# Fitting a nanobody to an acidic face of initiation factor 1A

How do you grip a surface covered in carboxylates? They are comfortable in water, and a binder that buries them has to repay the water they lose. That was the problem posed by this site on translation initiation factor 1A from Haloarcula marismortui, where acidic loops lie among a few nonpolar side chains.

Here is the target: MSDNDSRKNLRMPEEDEVFAVVMDMLGANRVKVRCMDGVERTARIPGKMQKRIWIREDDVVLVEPWDWQDEKADITWRYEKQDADQLREEGHIQE

And here is the starting nanobody: EVQLLESGGGEVQPGGSLRLSCAASGSTVSEYTMSWYRQAPGKQREWVSTIYPRGVANYAESVKGRFTISRDNAKNTLYLQMSSLRAEDTAVYYCARASRPYSYSGSSSDYWGQGTLVTVKP

Predicted starting complex, target first:
């Protein structure tokens, strides 16, 4: 057993990332997110991601808060439903 | 130089309680995301709980309602209060400090303690 089960690796946040839930679409490639560190942020959807991924309300994402403006962030990953469900099941995502 | 030292482990009966401590030096526990992880023999290290600088705490579903993470900033110490302990809680428990404020804790670049053993007897 090797390749398929190794793909069950659920992406976890990198050093600068935090879990978040998309709360509202703001237009201009921005979304309001509720981050698991307790901060509500305005997150930018990077152009590369905009072309390949449709981000919707209630999606679970990873964000990287801006160093100079903690209320702002970049979205770095969007979880597929199955992985988001697993994160919720494990307790990583608070209501 | 950041150092983390866990203590408070030991043997306990099912349903019992323990409080683990993680004394920090060379860094303040309140400025960084702090976490507890545990590792049972033969298993992967498992996330248990995280507390962020602003005081928000998250818990693994398996421990929610039974464990409480907290800190005492005057003593520069992180705590894990464990209640209603079960055999499956037997593990070496590690505290970790995130490498950056507000970031996720649990990476190899974090600061890690050496661990304290908790044994819940069958």

All the structures and binding effects that follow were computed, not measured.

At the outset, the binder's CDR3 loop lay along the target's acidic stretch from E14 to E17. CDR2 met target M36, D37 and V39, while framework residues W47 and E61 rested against target E90 to H92. A script chose the swaps, making each variant from the best design so far, the current lead.

## CDR3 and the acidic loop

The S103G variant, modelled in complex with the target, was a stronger binder, and it became the current lead. Binder S103 had rested against target E15 and hydrogen-bonded to its backbone, whereas glycine only brushed target E15 and E17. Elsewhere, binder Y102 reached target P65, and binder R54 lost its salt bridge to target D70. Why would giving up contacts help? Perhaps glycine let the loop bend in a way that serine resisted.

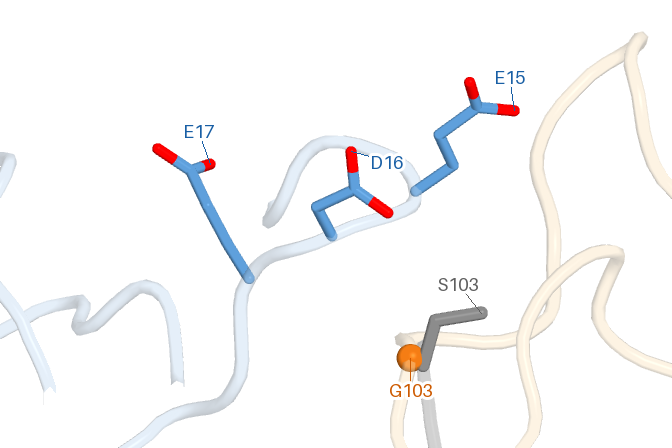
S103G beside target E15, D16 and E17, with the old side chain gray, the new one orange and target residues blue. Only one of the repeated predictions is pictured each time, with dashes for its possible hydrogen bonds; the discussion ignores those that don't recur across predictions.

Predicted affinity following G103S and S107T together turned out lower, so the lead stood. Serine recovered its old contacts with target E15, and the light touch at binder position 107 moved from target E15 to P13. Binder S109 also lost its hydrogen bond to target E15. The returning serine was the natural suspect, though this pair alone could not settle it.

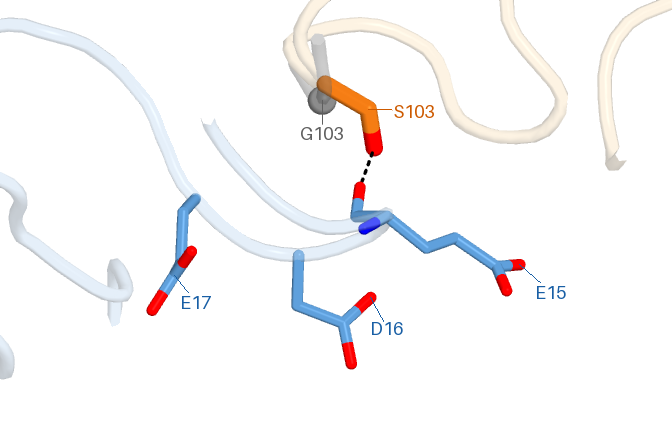
G103S next to target E15, D16 and E17.

For S107T by itself, the computed binding outlook was positive, and the swap joined the lead. That pointed to serine 103 as the cause of the previous loss. Where binder S107 had grazed target E15, threonine grazed both P13 and E15. Binder R54 regained its salt bridge, and binder Y104 moved its backbone hydrogen bond from target E17 to E15 while leaving target F19. With so little direct contact, the branched threonine may have acted by shaping the loop.

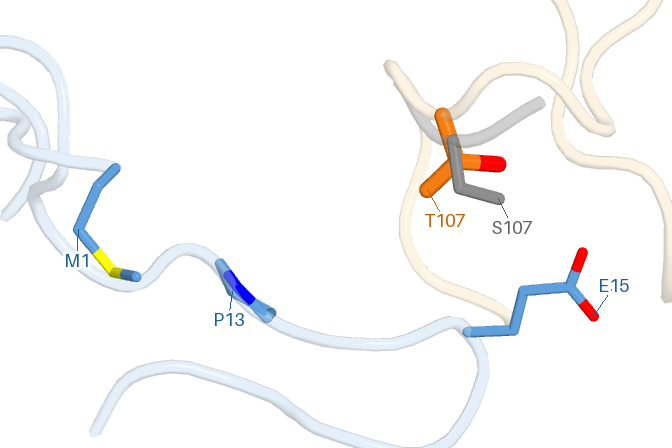
S107T with target M1, P13 and E15.

Applied to the current lead, S108G and S109G were predicted to be roughly neutral, and neither was kept. Binder position 108 had no stable partner before or after, and position 109 gave up its hydrogen bond to target E15. Binder Y102 gained contacts with target D16, D37 and P65, while the binder's R54 salt bridge went again. Gains and losses may simply have cancelled.

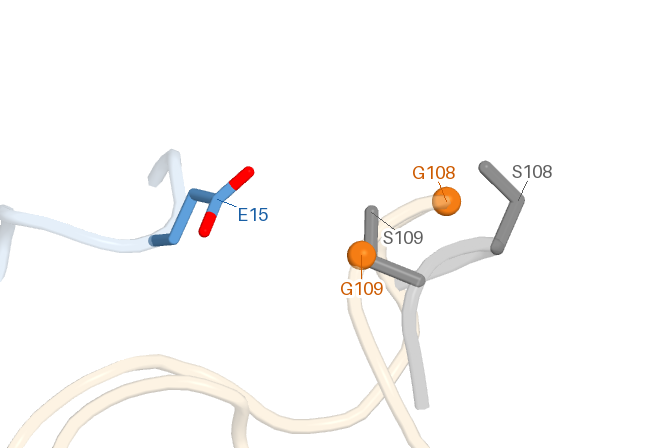
S108G and S109G near target E15.

With S99V, the binder was predicted to hold the target about as firmly, so serine stayed. Valine has no hydroxyl, and the hydrogen bond to target E15 gave way to a glancing contact. Here was another serine bond to that carboxylate that seemed dispensable, plausibly because water could do the same job.

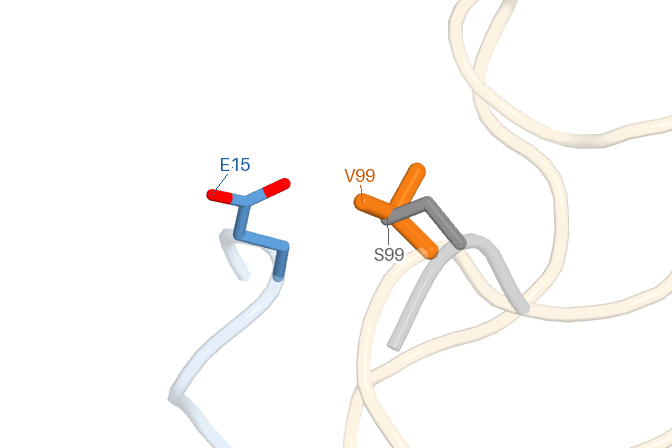
S99V beside target E15.

Next came V56Y in CDR2, paired with G103N in CDR3. The computed verdict was a large loss, and both were dropped. In the lead, binder V56 had nestled against target D37 and G38, and binder G103 had skimmed target E15. The variant could not be placed reliably on the target, leaving no new contacts to interpret. Both swaps added bulk, and either could have crowded the interface.

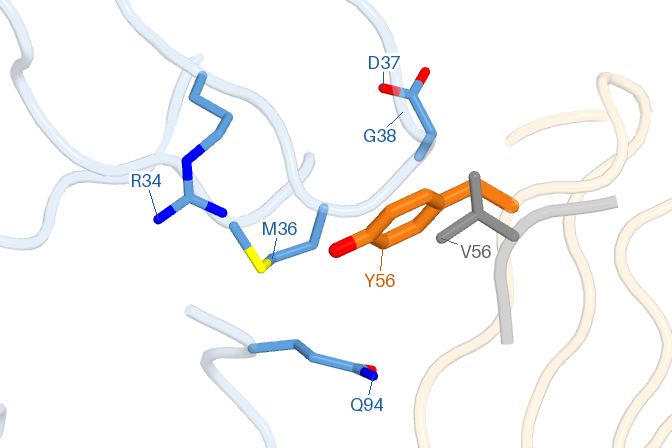
V56Y with target R34, M36, D37, G38 and Q94.

The Y104N variant, modelled on the target, seemed no different as a binder and was not carried forward. The tyrosine had leaned on target P13 and E15, with a backbone hydrogen bond to E15. Asparagine leaned on target P13 and V18, and its backbone paired with target E17. Apparently this part of CDR3 could manage without an aromatic ring.

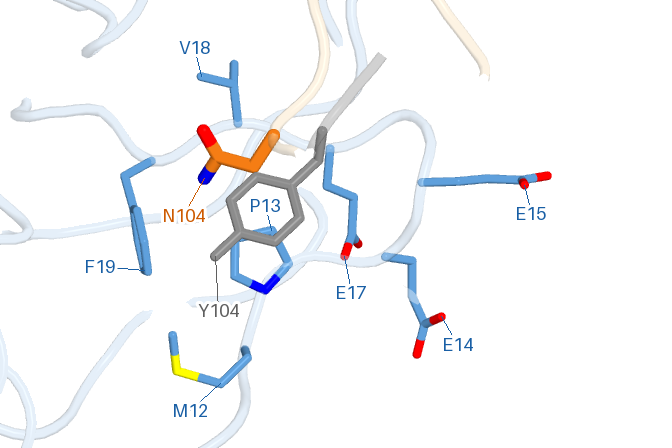
Y104N among target M12 to E15 and E17 to F19.

Computed affinity following Y104G was also essentially unchanged, and the lead kept its tyrosine. Glycine lost the side-chain packing but made backbone hydrogen bonds with target E14 and E17. Notice what tyrosine, asparagine and glycine had in common: each paired its backbone with the target's loop. That pairing may have mattered more than the side chain.

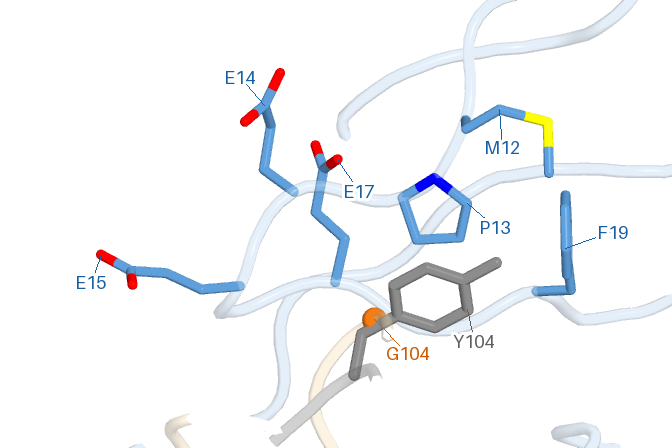
Y104G among target M12 to E15, E17 and F19.

## CDR2 and the neighboring CDR3 contacts

The predicted outlook for N58L, in CDR2, was favorable, and this variant became the current lead. Asparagine had made only fleeting contact with target M36, G91, H92 and Q94. Leucine settled against target Q94, with no contacts changing elsewhere. The two side chains are similar in size, so a reasonable reading is that leucine packed here without the cost of pulling an amide out of water.

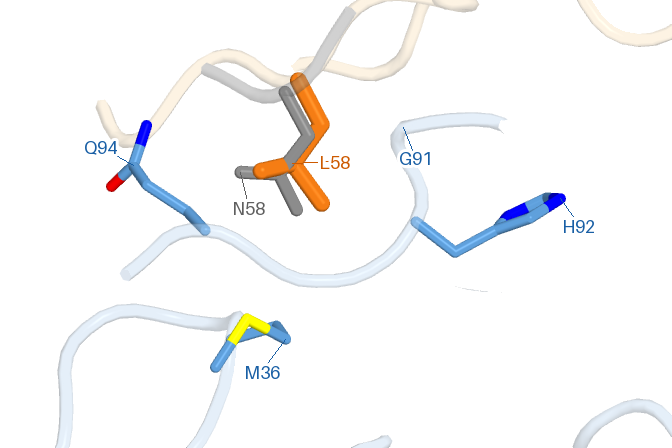
N58L with target M36, G91, H92 and Q94.

Applied to that lead, Y52H and L58Y were predicted to disfavor binding heavily, and both were discarded. Binder Y52 had covered target M36 and D37, and binder L58 had lain against target Q94. After the swaps, no trustworthy arrangement of the complex emerged. Histidine may have covered too little, or tyrosine at 58 may have needed too much room, but the two effects could not be separated.

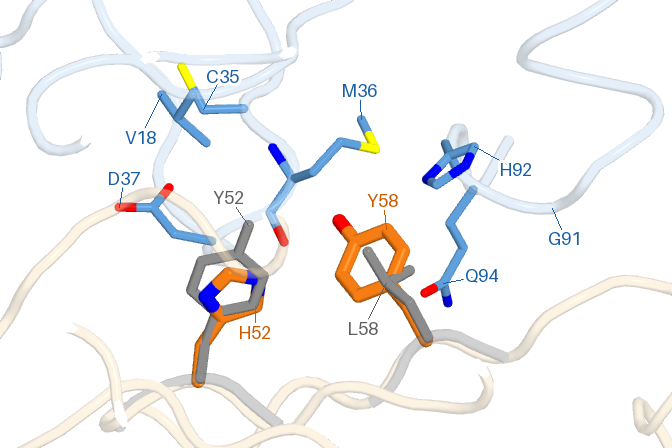
Y52H and L58Y with target V18, C35 to D37, G91, H92 and Q94.

With S99R, back in CDR3, the modelled binder probably held the target less firmly, and the lead stayed as it was. You might expect arginine beside a glutamate to form a salt bridge. Instead it merely lay against target E15, and the serine's hydrogen bond was gone. Valine had lost that bond without evident harm, so any penalty more likely came from arginine's length or charge.

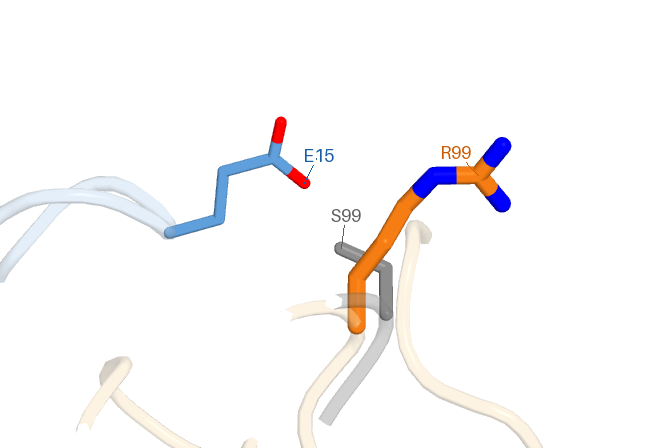
S99R beside target E15.

For R54N in CDR2, the predicted verdict was a loss, and arginine was retained. It had lain across target V39 and formed a salt bridge with target D70, despite sitting near the positive target R41. The shorter asparagine traded all of this for a hydrogen bond to the backbone of target D37. Earlier variants had shed the salt bridge without suffering, so arginine's reach and packing may have counted as much as its charge.

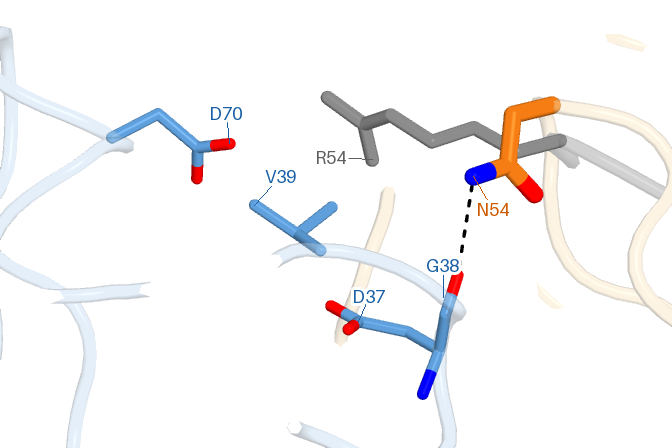
R54N with target D37, G38, V39 and D70.

## CDR3 from its middle to its base

The G103Y variant, modelled in the complex, was a far weaker binder and was set aside. Glycine had hardly touched target E15, whereas tyrosine pressed against target E14. Binder R100 shifted its packing from target D16 to E15. A bulky ring may have forced the loop into a poorer fit, which would agree with glycine outperforming serine and with the poor showing of the pair containing G103N.

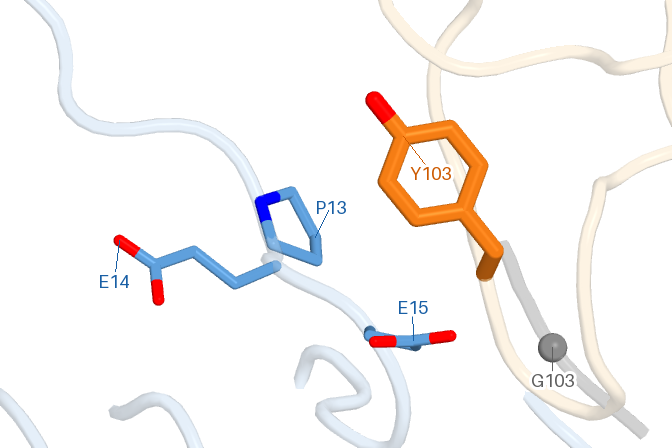
G103Y near target P13, E14 and E15, with the old binder laid onto the new pose.

Predicted affinity following S99V and R100G together turned out higher, making this the new lead. Valine packed against target E15 in place of serine's hydrogen bond. Binder R100 had formed salt bridges with target D16 and D67, yet its glycine replacement had no lasting contact at all. Meanwhile, binder Y102 settled onto target D16, V18 and P65, perhaps using room or flexibility that the glycine supplied. S99V alone had been neutral in an earlier lead, but R100G was never tried alone, so the gain belongs to the pair.

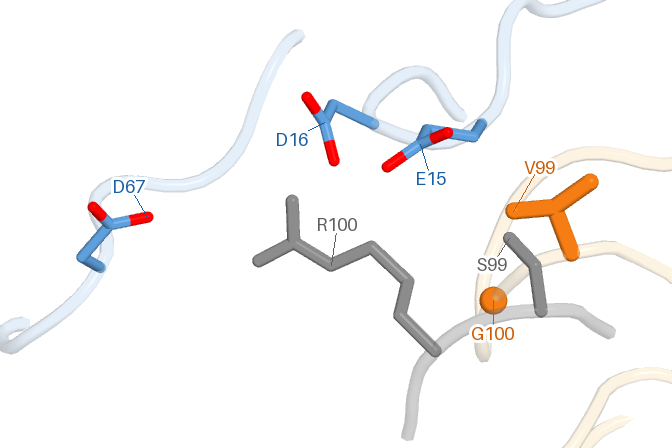
S99V and R100G with target E15, D16 and D67.

## The interface as a whole

That variant was the best overall. It carried N58L, S99V, R100G, S103G and S107T, and was predicted to bind far better than the start, with a confidently modelled interface.

Here is its sequence: EVQLLESGGGEVQPGGSLRLSCAASGSTVSEYTMSWYRQAPGKQREWVSTIYPRGVALYAESVKGRFTISRDNAKNTLYLQMSSLRAEDTAVYYCARAVGPYGYSGTSSDYWGQGTLVTVKP

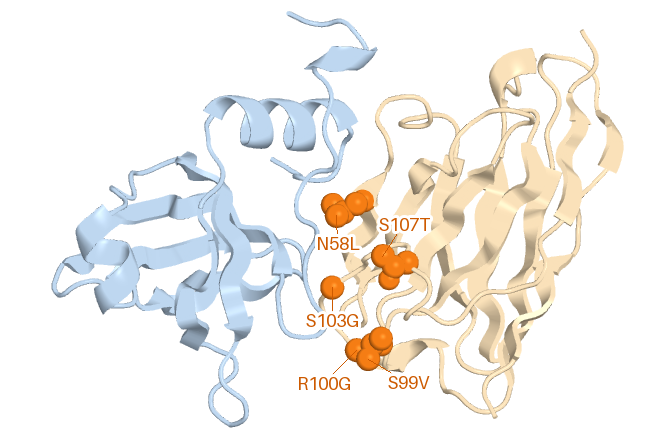
The final complex, with the target pale blue, the binder pale orange and the side chains that differ from the start as orange spheres.

So what did this target want? The predictions favored aromatic and aliphatic packing around its acidic loops. In the final model, binder W47 lay on target G91 and H92, binder Y52 on target V18, M36 and D37, and binder V56 on target D37, while binder E61 paired its backbone with target E90. CDR2 did best with leucine at 58, against target H92 and Q94, and a long arginine at 54, reaching target V39 and D70.

In CDR3, the predictions favored glycine at 103, threonine at 107, and valine at 99 together with glycine at 100. Binder G103 ended up pairing its backbone with target E17, and binder Y102 covered target D16, V18 and P65 while hydrogen-bonding to target D70. Binder Y104 met target M12, F19 and H92, although that position had tolerated smaller residues earlier.

The predictions argued against bulk at binder position 103, against shortening R54 to asparagine, and against the pairs that put tyrosine at 56 or 58. Nor did they reward positive charge simply because a carboxylate was nearby. Along the acidic loop, they favored small residues, backbone pairing and close packing.